# Swap by swap: a nanobody against CutA

The target is the divalent-cation tolerance protein CutA from Alphaproteobacteria.

Target sequence: MDSPVLVYTTWPKMETAAGAGQALVERKLAACVNIMPEMVSIFPWRGRVEEVREVVMIIKTRQDRLEETMSAVAEMHPYDTPAVLALPLMAVHPGYAKWIVEETTEA

Starting nanobody, numbered sequentially rather than by an antibody scheme: EVQLVESGGGVVQPGGSLRLSCVASRISISNDLMAWYRQTPGNQRDWLATISNKGSAFYADSVKGRFTVSRDNAKNTVYLQMNSLRPEDTALYYCRDHDSGYWGQGTLVTVSS

Here is the predicted structure of the unmutated complex.
């Protein structure tokens, strides 16, 4: 069985992130997604440092669904080059790890 | 005012086909994440399909292989082609624009002999 992994991604709006999260969970590409309603992005753009309000999505999935999950996130994302990052997990509560694997296994 | 208007619902026999349309007015949906949901009385809306602004489509297992979502951005319209319809597909069908948060009014599909 593959081990759990996280995907970190940011979105301009809560509603769009929630729509993508719905599709990911229903497709069993994610066991769940968590969406934090507000964060501040500070980044360079056209010679200036920009500041915007966005949302953070954390996706809980497993290693063998990772490539497909990252691809699905990018395809549903409004940006051409979205922030989509895989984060390894050093440890996971055993029961939670089992649940992540079960919820990302096609029936 | 901004509206999403679904159409194409009706009564069909099991095994039949219907094509639903969702036309947006007073907003452009060409850059939006669009989705179809359905609802039976007393239940929450169930997600069916999502189509991204890039044209990628994602489906619930219950409809995968039978339903196809598509978009025509020139007509500001999203479609749901429903084939091999079953009695359990009987529901009120909604489109949603996930970027704007708007819902359509719904169109009724009844699958019955």
């Amino acid at each position: 069985m593959d081990s759990p992994v996280l995907v970190y991604t940011t979105w301009p709006k809560m509603e769009t992130a929630a729509g993508a999260g719905q599709a990911l969970v229903e497709r069993k590409l994610a066991a769940c997604v968590n969406i934090m309603p507000e964060m501040v992005s500070i980044f360079p753009w056209r010679g200036r440092v920009e500041e915007v309000r966005e949302v953070v999505m954390i996706i809980k999935t497993r290693q063998d669904r990772l490539e497909e999950t990252m691809s699905a996130v990018a395809e549903m994302h409004p940006y051409d080059t979205p922030a989509v990052l895989a984060l390894p997990l050093m440890a996971v509560h055993p029961g939670y790890a089992k649940w992540i694997v079960e919820e990302t296994t096609e029936a | 005012e901004v509206q999403l208007v679904e159409s194409g619902g009706g009564v069909v026999q099991p095994g039949g086909s219907l094509r639903l349309s969702c036309v947006a007015s007073r907003i452009s949906i060409s850059n939006d994440l669009m989705a179809w949901y359905r609802q039976t009385p007393g239940n929450q809306r169930d997600w069916l399909a999502t189509i991204s602004n890039k044209g990628s489509a994602f489906y619930a297992d219950s409809v995968k292989g039978r339903f196809t979502v598509s978009r025509d951005n020139a007509k500001n319209t999203v479609y749901l082609q429903m084939n091999s319809l079953r009695p359990e597909d009987t529901a009120l069908y909604y489109c949603r624009d996930h970027d704007s948060g708007y819902w359509g009014q719904g169109t009724l599909v009844t699958v019955s002999s």

Nothing here was measured: the structures and the outcomes are all computed predictions.

## Round 1: L33F

L33F, in the nanobody's CDR1, is predicted to weaken binding sharply. Leu33 nestles against the target's Thr16, Gly19, Ala20 and Met76, but with phenylalanine no reliable complex emerges. Glycine and alanine let a partner come close to a helix, so a rigid ring may simply lack room.

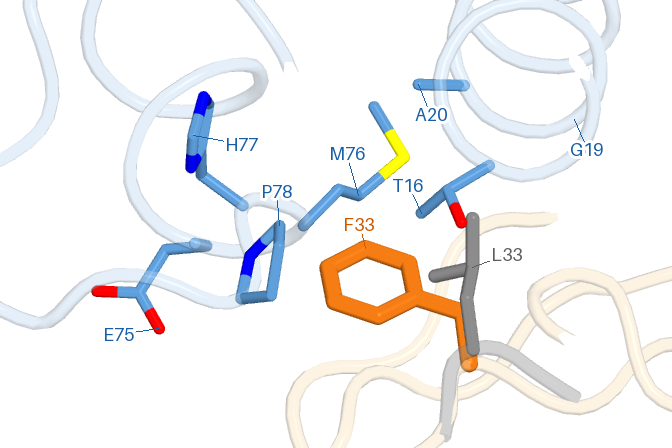
L33F overlaid on the earlier pose, with the old side chain gray, the new one orange and target residues, including Thr16, Gly19, Ala20 and Met76, blue. Dashes in these pictures mark polar contacts in a single prediction; a bond that most other predictions lack is treated as absent in the text.

## Round 2: D32R and H98E

Together, D32R and H98E are strongly disfavored by the calculation. Asp32, in CDR1, has no lasting contact with CutA, while His98, in CDR3, rests on target Gly19 and forms a backbone-to-backbone hydrogen bond with Thr16. The variant cannot be placed with confidence, and neither swap can be blamed alone.

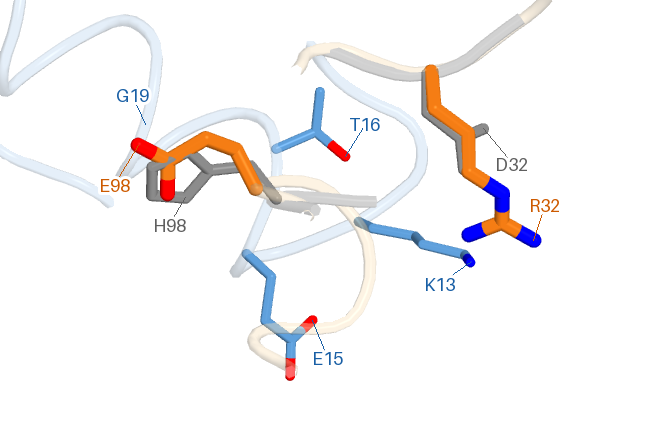
D32R and H98E overlaid on the earlier pose, with target Lys13, Glu15, Thr16 and Gly19.

## Round 3: H98A

The predicted effect of H98A is strongly negative. Alanine could in principle keep the backbone bond to target Thr16, yet the binding mode becomes uncertain. This suggests that the histidine side chain matters, perhaps by covering target Gly19 or supporting CDR3.

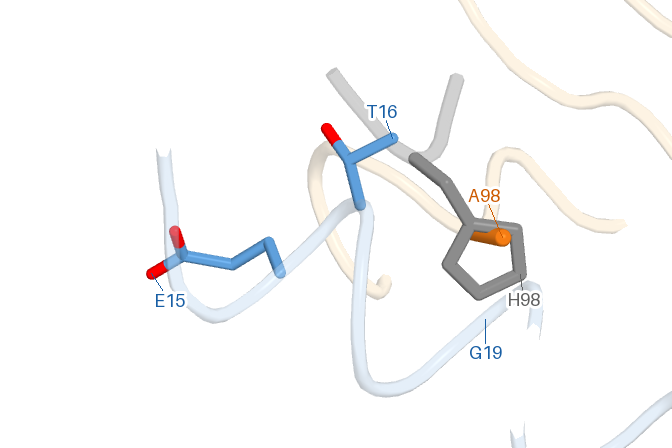
H98A beside target Glu15, Thr16 and Gly19.

## Round 4: S56L

S56L, in CDR2, is expected to reduce affinity greatly. Ser56 touches and hydrogen-bonds to target Glu75, whereas the leucine variant finds no convincing fit. A bulky, greasy side chain is probably a poor neighbor for that carboxylate.

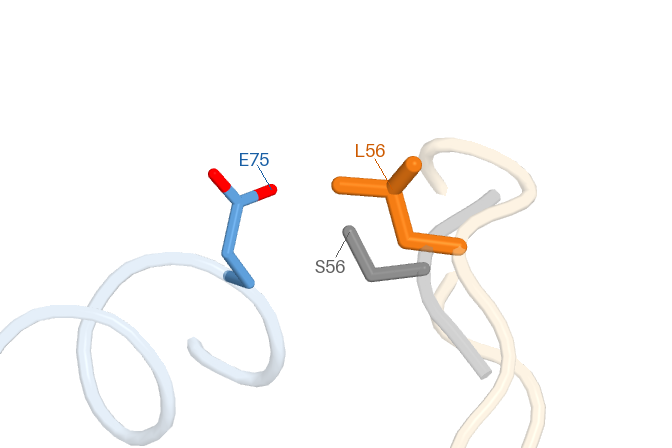
S56L next to target Glu75.

## Round 5: S52W

With S52W, predicted binding is much reduced. The small Ser52 of CDR2 hydrogen-bonds to the backbone of target Glu75 and lies against Met76. Tryptophan leaves the complex poorly defined, plausibly because its large ring cannot fit so close to the helix.

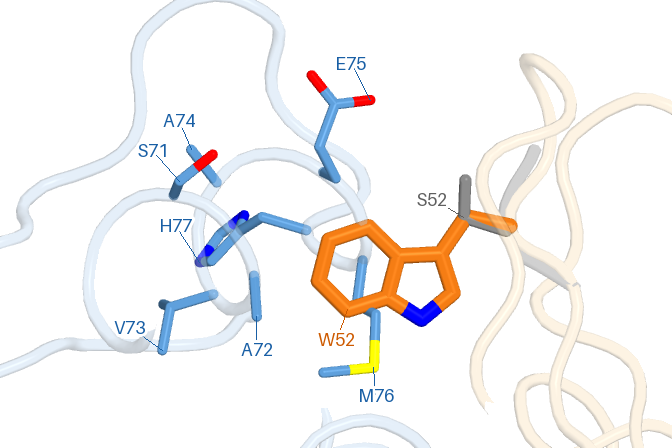
S52W overlaid on the earlier pose, with target residues Ser71 through His77.

## Round 6: F58Y

The calculation strongly disfavors F58Y. Phe58, in CDR2, covers a nonpolar patch formed by target Ala72 and Met76. Tyrosine adds only a hydroxyl, but no dependable pose remains, hinting that a polar tip is hard to accommodate here.

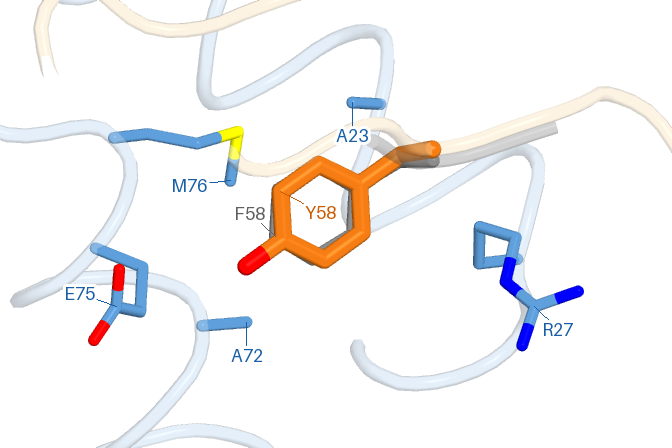
F58Y among target Ala23, Arg27, Ala72, Glu75 and Met76.

## Round 7: K54H

K54H has a large negative predicted effect. From CDR2, Lys54 lies across target Glu75 and hydrogen-bonds to the backbone of Ala74, His77 and Tyr79, where a helix gives way to a loop. Exposed carbonyls at a helix end suit a positive amine. Histidine, shorter and mostly neutral, probably cannot substitute, and the nanobody's placement becomes unreliable.

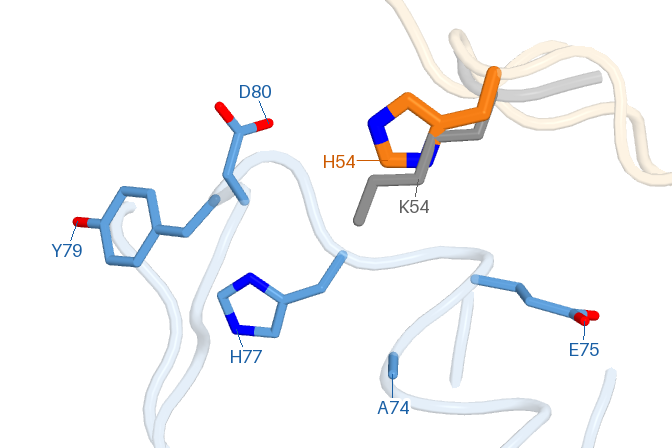
K54H with target Ala74, Glu75, His77 and Tyr79.

## Round 8: N31K

N31K is predicted to strengthen binding. Neither asparagine nor lysine at this CDR1 position holds a steady contact with CutA, so the contacts do not explain the gain. This variant replaces the starting sequence as the best design so far.

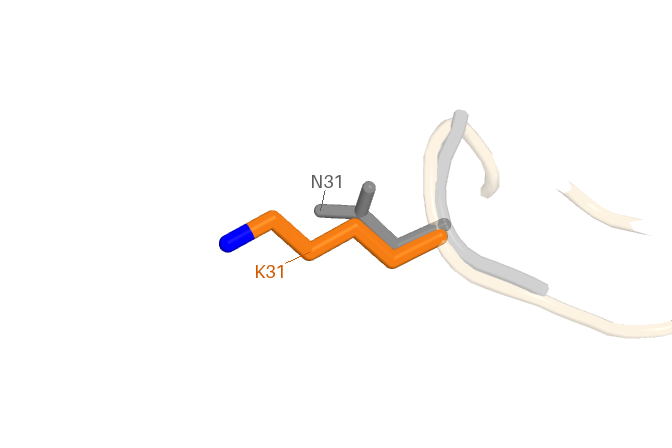
N31K, with no target residue near enough to be drawn.

## Round 9: S56G

Adding S56G improves predicted binding. Serine's side chain no longer leans on target Glu75, but Gly56 hydrogen-bonds to that residue through its backbone. Elsewhere, the nanobody's Lys54 loses its bond to target Tyr79, and its His98 loses the one to target Thr16. Given the leucine result, a compact, flexible residue may help CDR2 settle against Glu75. S56G is kept alongside N31K.

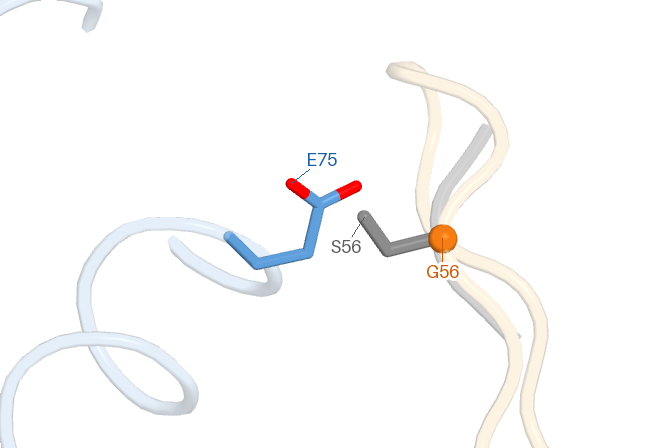
S56G next to target Glu75.

## Round 10: H98R

Compared with the best design so far, H98R is expected to reduce affinity sharply. The nanobody's His98 still sits on target Gly19, while the arginine variant has no trustworthy pose. In this sequence context, the loop may not accommodate a longer, charged side chain.

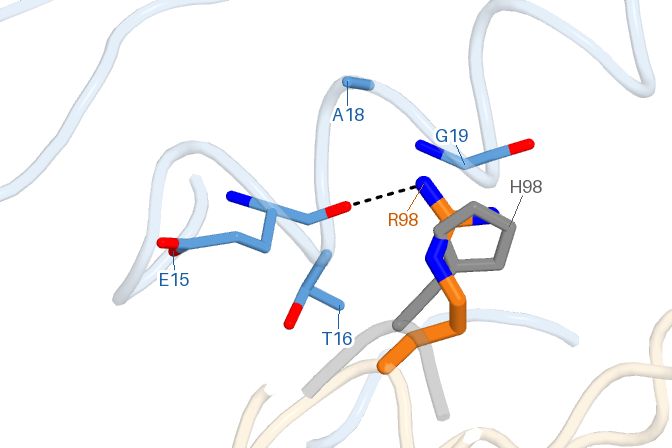
H98R with target Glu15, Thr16, Ala18 and Gly19.

## Round 11: F58Y

F58Y, now on top of N31K and S56G, is predicted to weaken binding. The nanobody's Phe58 contacts target Ala72, Glu75 and Met76; tyrosine trades Ala72 for Arg27 and hydrogen-bonds to Glu75. The bonds to target Tyr79 and Thr16 return, but the nanobody's Ser52 loses its bond to the Glu75 backbone. Extra hydrogen bonds apparently do not make up for the altered fit, and Phe58 stays.

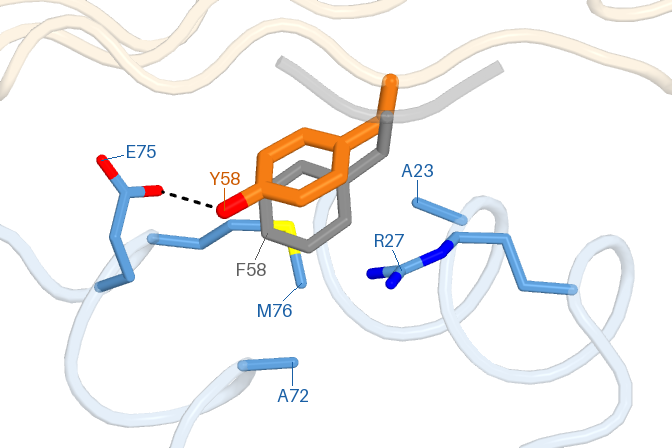
F58Y with target Arg27, Ala72, Glu75 and Met76.

## Round 12: L33G and N53V

Pairing L33G with N53V greatly reduces predicted binding. Glycine removes the side chain that spans target Thr16, Gly19, Ala20 and Met76, while valine replaces a CDR2 asparagine that only grazes target Glu75 and His77. No credible complex results. Losing leucine is the likelier cause, though the swaps are not separated.

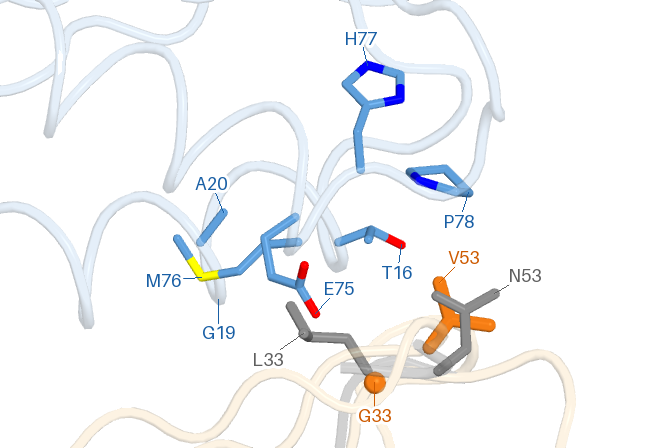
L33G and N53V overlaid on the earlier pose, with target Thr16, Gly19, Ala20, Glu75, Met76 and His77.

## Round 13: Y59Q

Y59Q is favored by the calculation. At this CDR2 position, tyrosine and glutamine both merely brush target Arg27. However, the backbone bond between the nanobody's His98 and target Thr16 reappears, so the benefit may be indirect. Y59Q joins N31K and S56G in the best design so far.

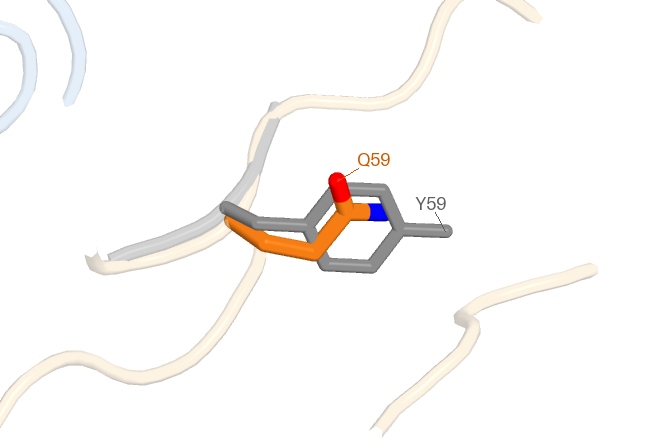
Y59Q, with no target residue close enough to appear.

## Round 14: L33H

L33H is expected to reduce affinity substantially. Histidine brings a polar ring to the spot where the nanobody's Leu33 meets target Thr16, Gly19, Ala20 and Met76, and the complex loses definition. The site seems to want leucine's shape as well as its nonpolar character.

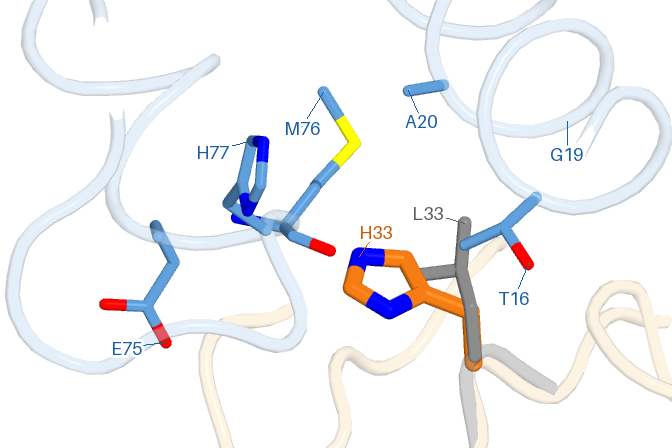
L33H overlaid on the earlier pose, with target Thr16, Gly19, Ala20 and Met76.

## Round 15: F58R

For F58R, the predicted effect is strongly negative. The nanobody gives up the ring lying over target Ala72, Glu75 and Met76, and no clear binding mode survives. Arginine could in principle pair with Glu75, but covering the nonpolar patch appears to matter more.

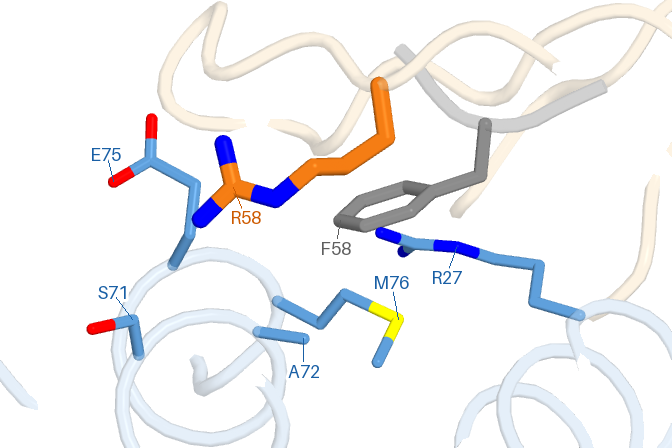
F58R with target Arg27, Ala72, Glu75 and Met76.

## Round 16: L33F and G101R

L33F combined with G101R is heavily disfavored by the calculation. The nanobody's Leu33 bridges the target helices carrying Gly19 and Met76, whereas Gly101, in CDR3, scarcely reaches target Glu15. The variant cannot be positioned reliably. Round 1 suggests L33F could account for this, leaving the effect of G101R unknown.

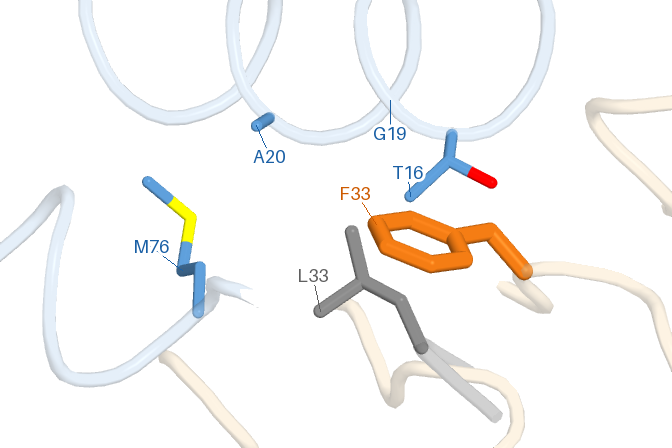
L33F with target Thr16, Gly19, Ala20 and Met76.

## Round 17: D32H and H98R

Together, D32H and H98R are expected to enhance affinity greatly. The nanobody's Arg98 keeps histidine's contact with target Gly19 and its backbone bond to Thr16. It adds a salt bridge to Glu15, a hydrogen bond to Gln22 and further backbone bonding to Thr16. Nearby, the nanobody's Tyr37 bonds to target Gln22, its Arg96 pairs with Glu15, and its Asp99 shifts its packing from Thr16 to Lys13.

Arginine's reach and charge suit this polar stretch of helix, yet H98R alone was strongly disfavored in round 10. Neither Asp32 nor His32 holds a contact with CutA, so removing the aspartate may act within the nanobody, perhaps freeing Arg98 to face the target. Y59Q has also arrived since round 10, so D32H cannot take sole credit for the reversal. Both new swaps are kept.

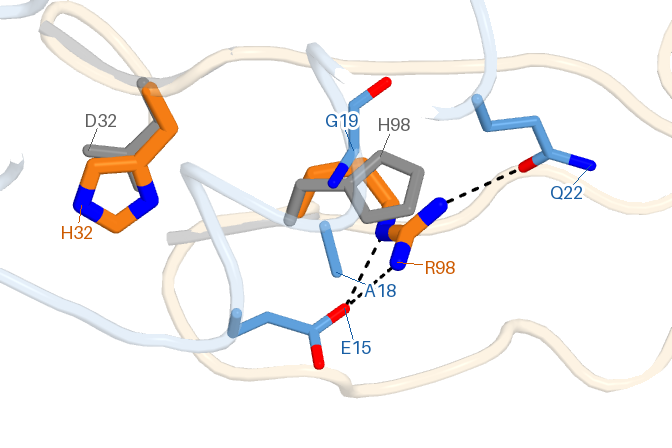
D32H and H98R with target Glu15, Ala18, Gly19 and Gln22.

## The design with N31K, D32H, S56G, Y59Q and H98R

The round 17 variant is the best overall, with a confidently modelled interface and predicted binding much improved over the start.

Final sequence: EVQLVESGGGVVQPGGSLRLSCVASRISISKHLMAWYRQTPGNQRDWLATISNKGGAFQADSVKGRFTVSRDNAKNTVYLQMNSLRPEDTALYYCRDRDSGYWGQGTLVTVSS

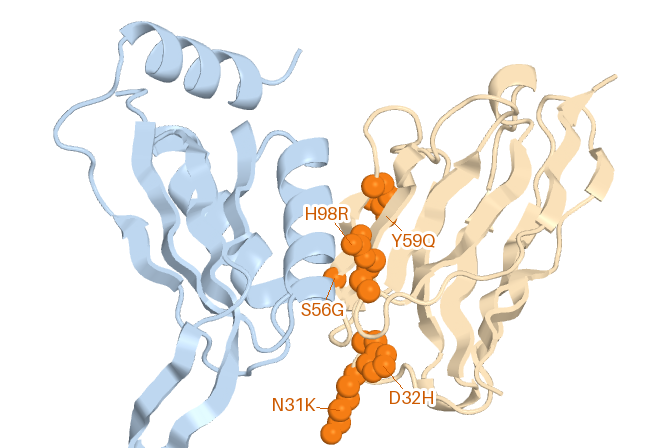
The whole final complex, with CutA pale blue, the nanobody pale orange and side chains that differ from the start as orange spheres.

## What CutA wants from a binder

The predictions favor a closely fitted nonpolar core. The nanobody's Leu33 covers target Thr16, Gly19, Ala20 and Met76, its Phe58 covers Ala72, Glu75 and Met76, and its framework Trp47 lies along Gln22, Ala23, Glu26 and Arg27.

Around target Glu75, they favor small hydrogen-bonding residues in CDR2, namely Ser52 and Gly56, with the long, positive Lys54 reaching the target backbone at Ala74 and His77.

At the edges, they favor complementary polar groups. The nanobody's Arg96 and Arg98 pair with target Glu15, its Asp99 with Lys13 and its Asp61 with Arg27, while its Tyr37 bonds to Gln22. Arg98 is favored only in the design that also carries His32 and Gln59, so these are best kept together.

The calculations disfavor rings at binder position 33, and probably glycine too, along with bulk at 52 or 56, histidine at 54, a polar or charged tip at 58, and alanine at 98. They also suggest that positions with little direct contact are worth exploring, and that a swap disfavored in one background can be favored in another.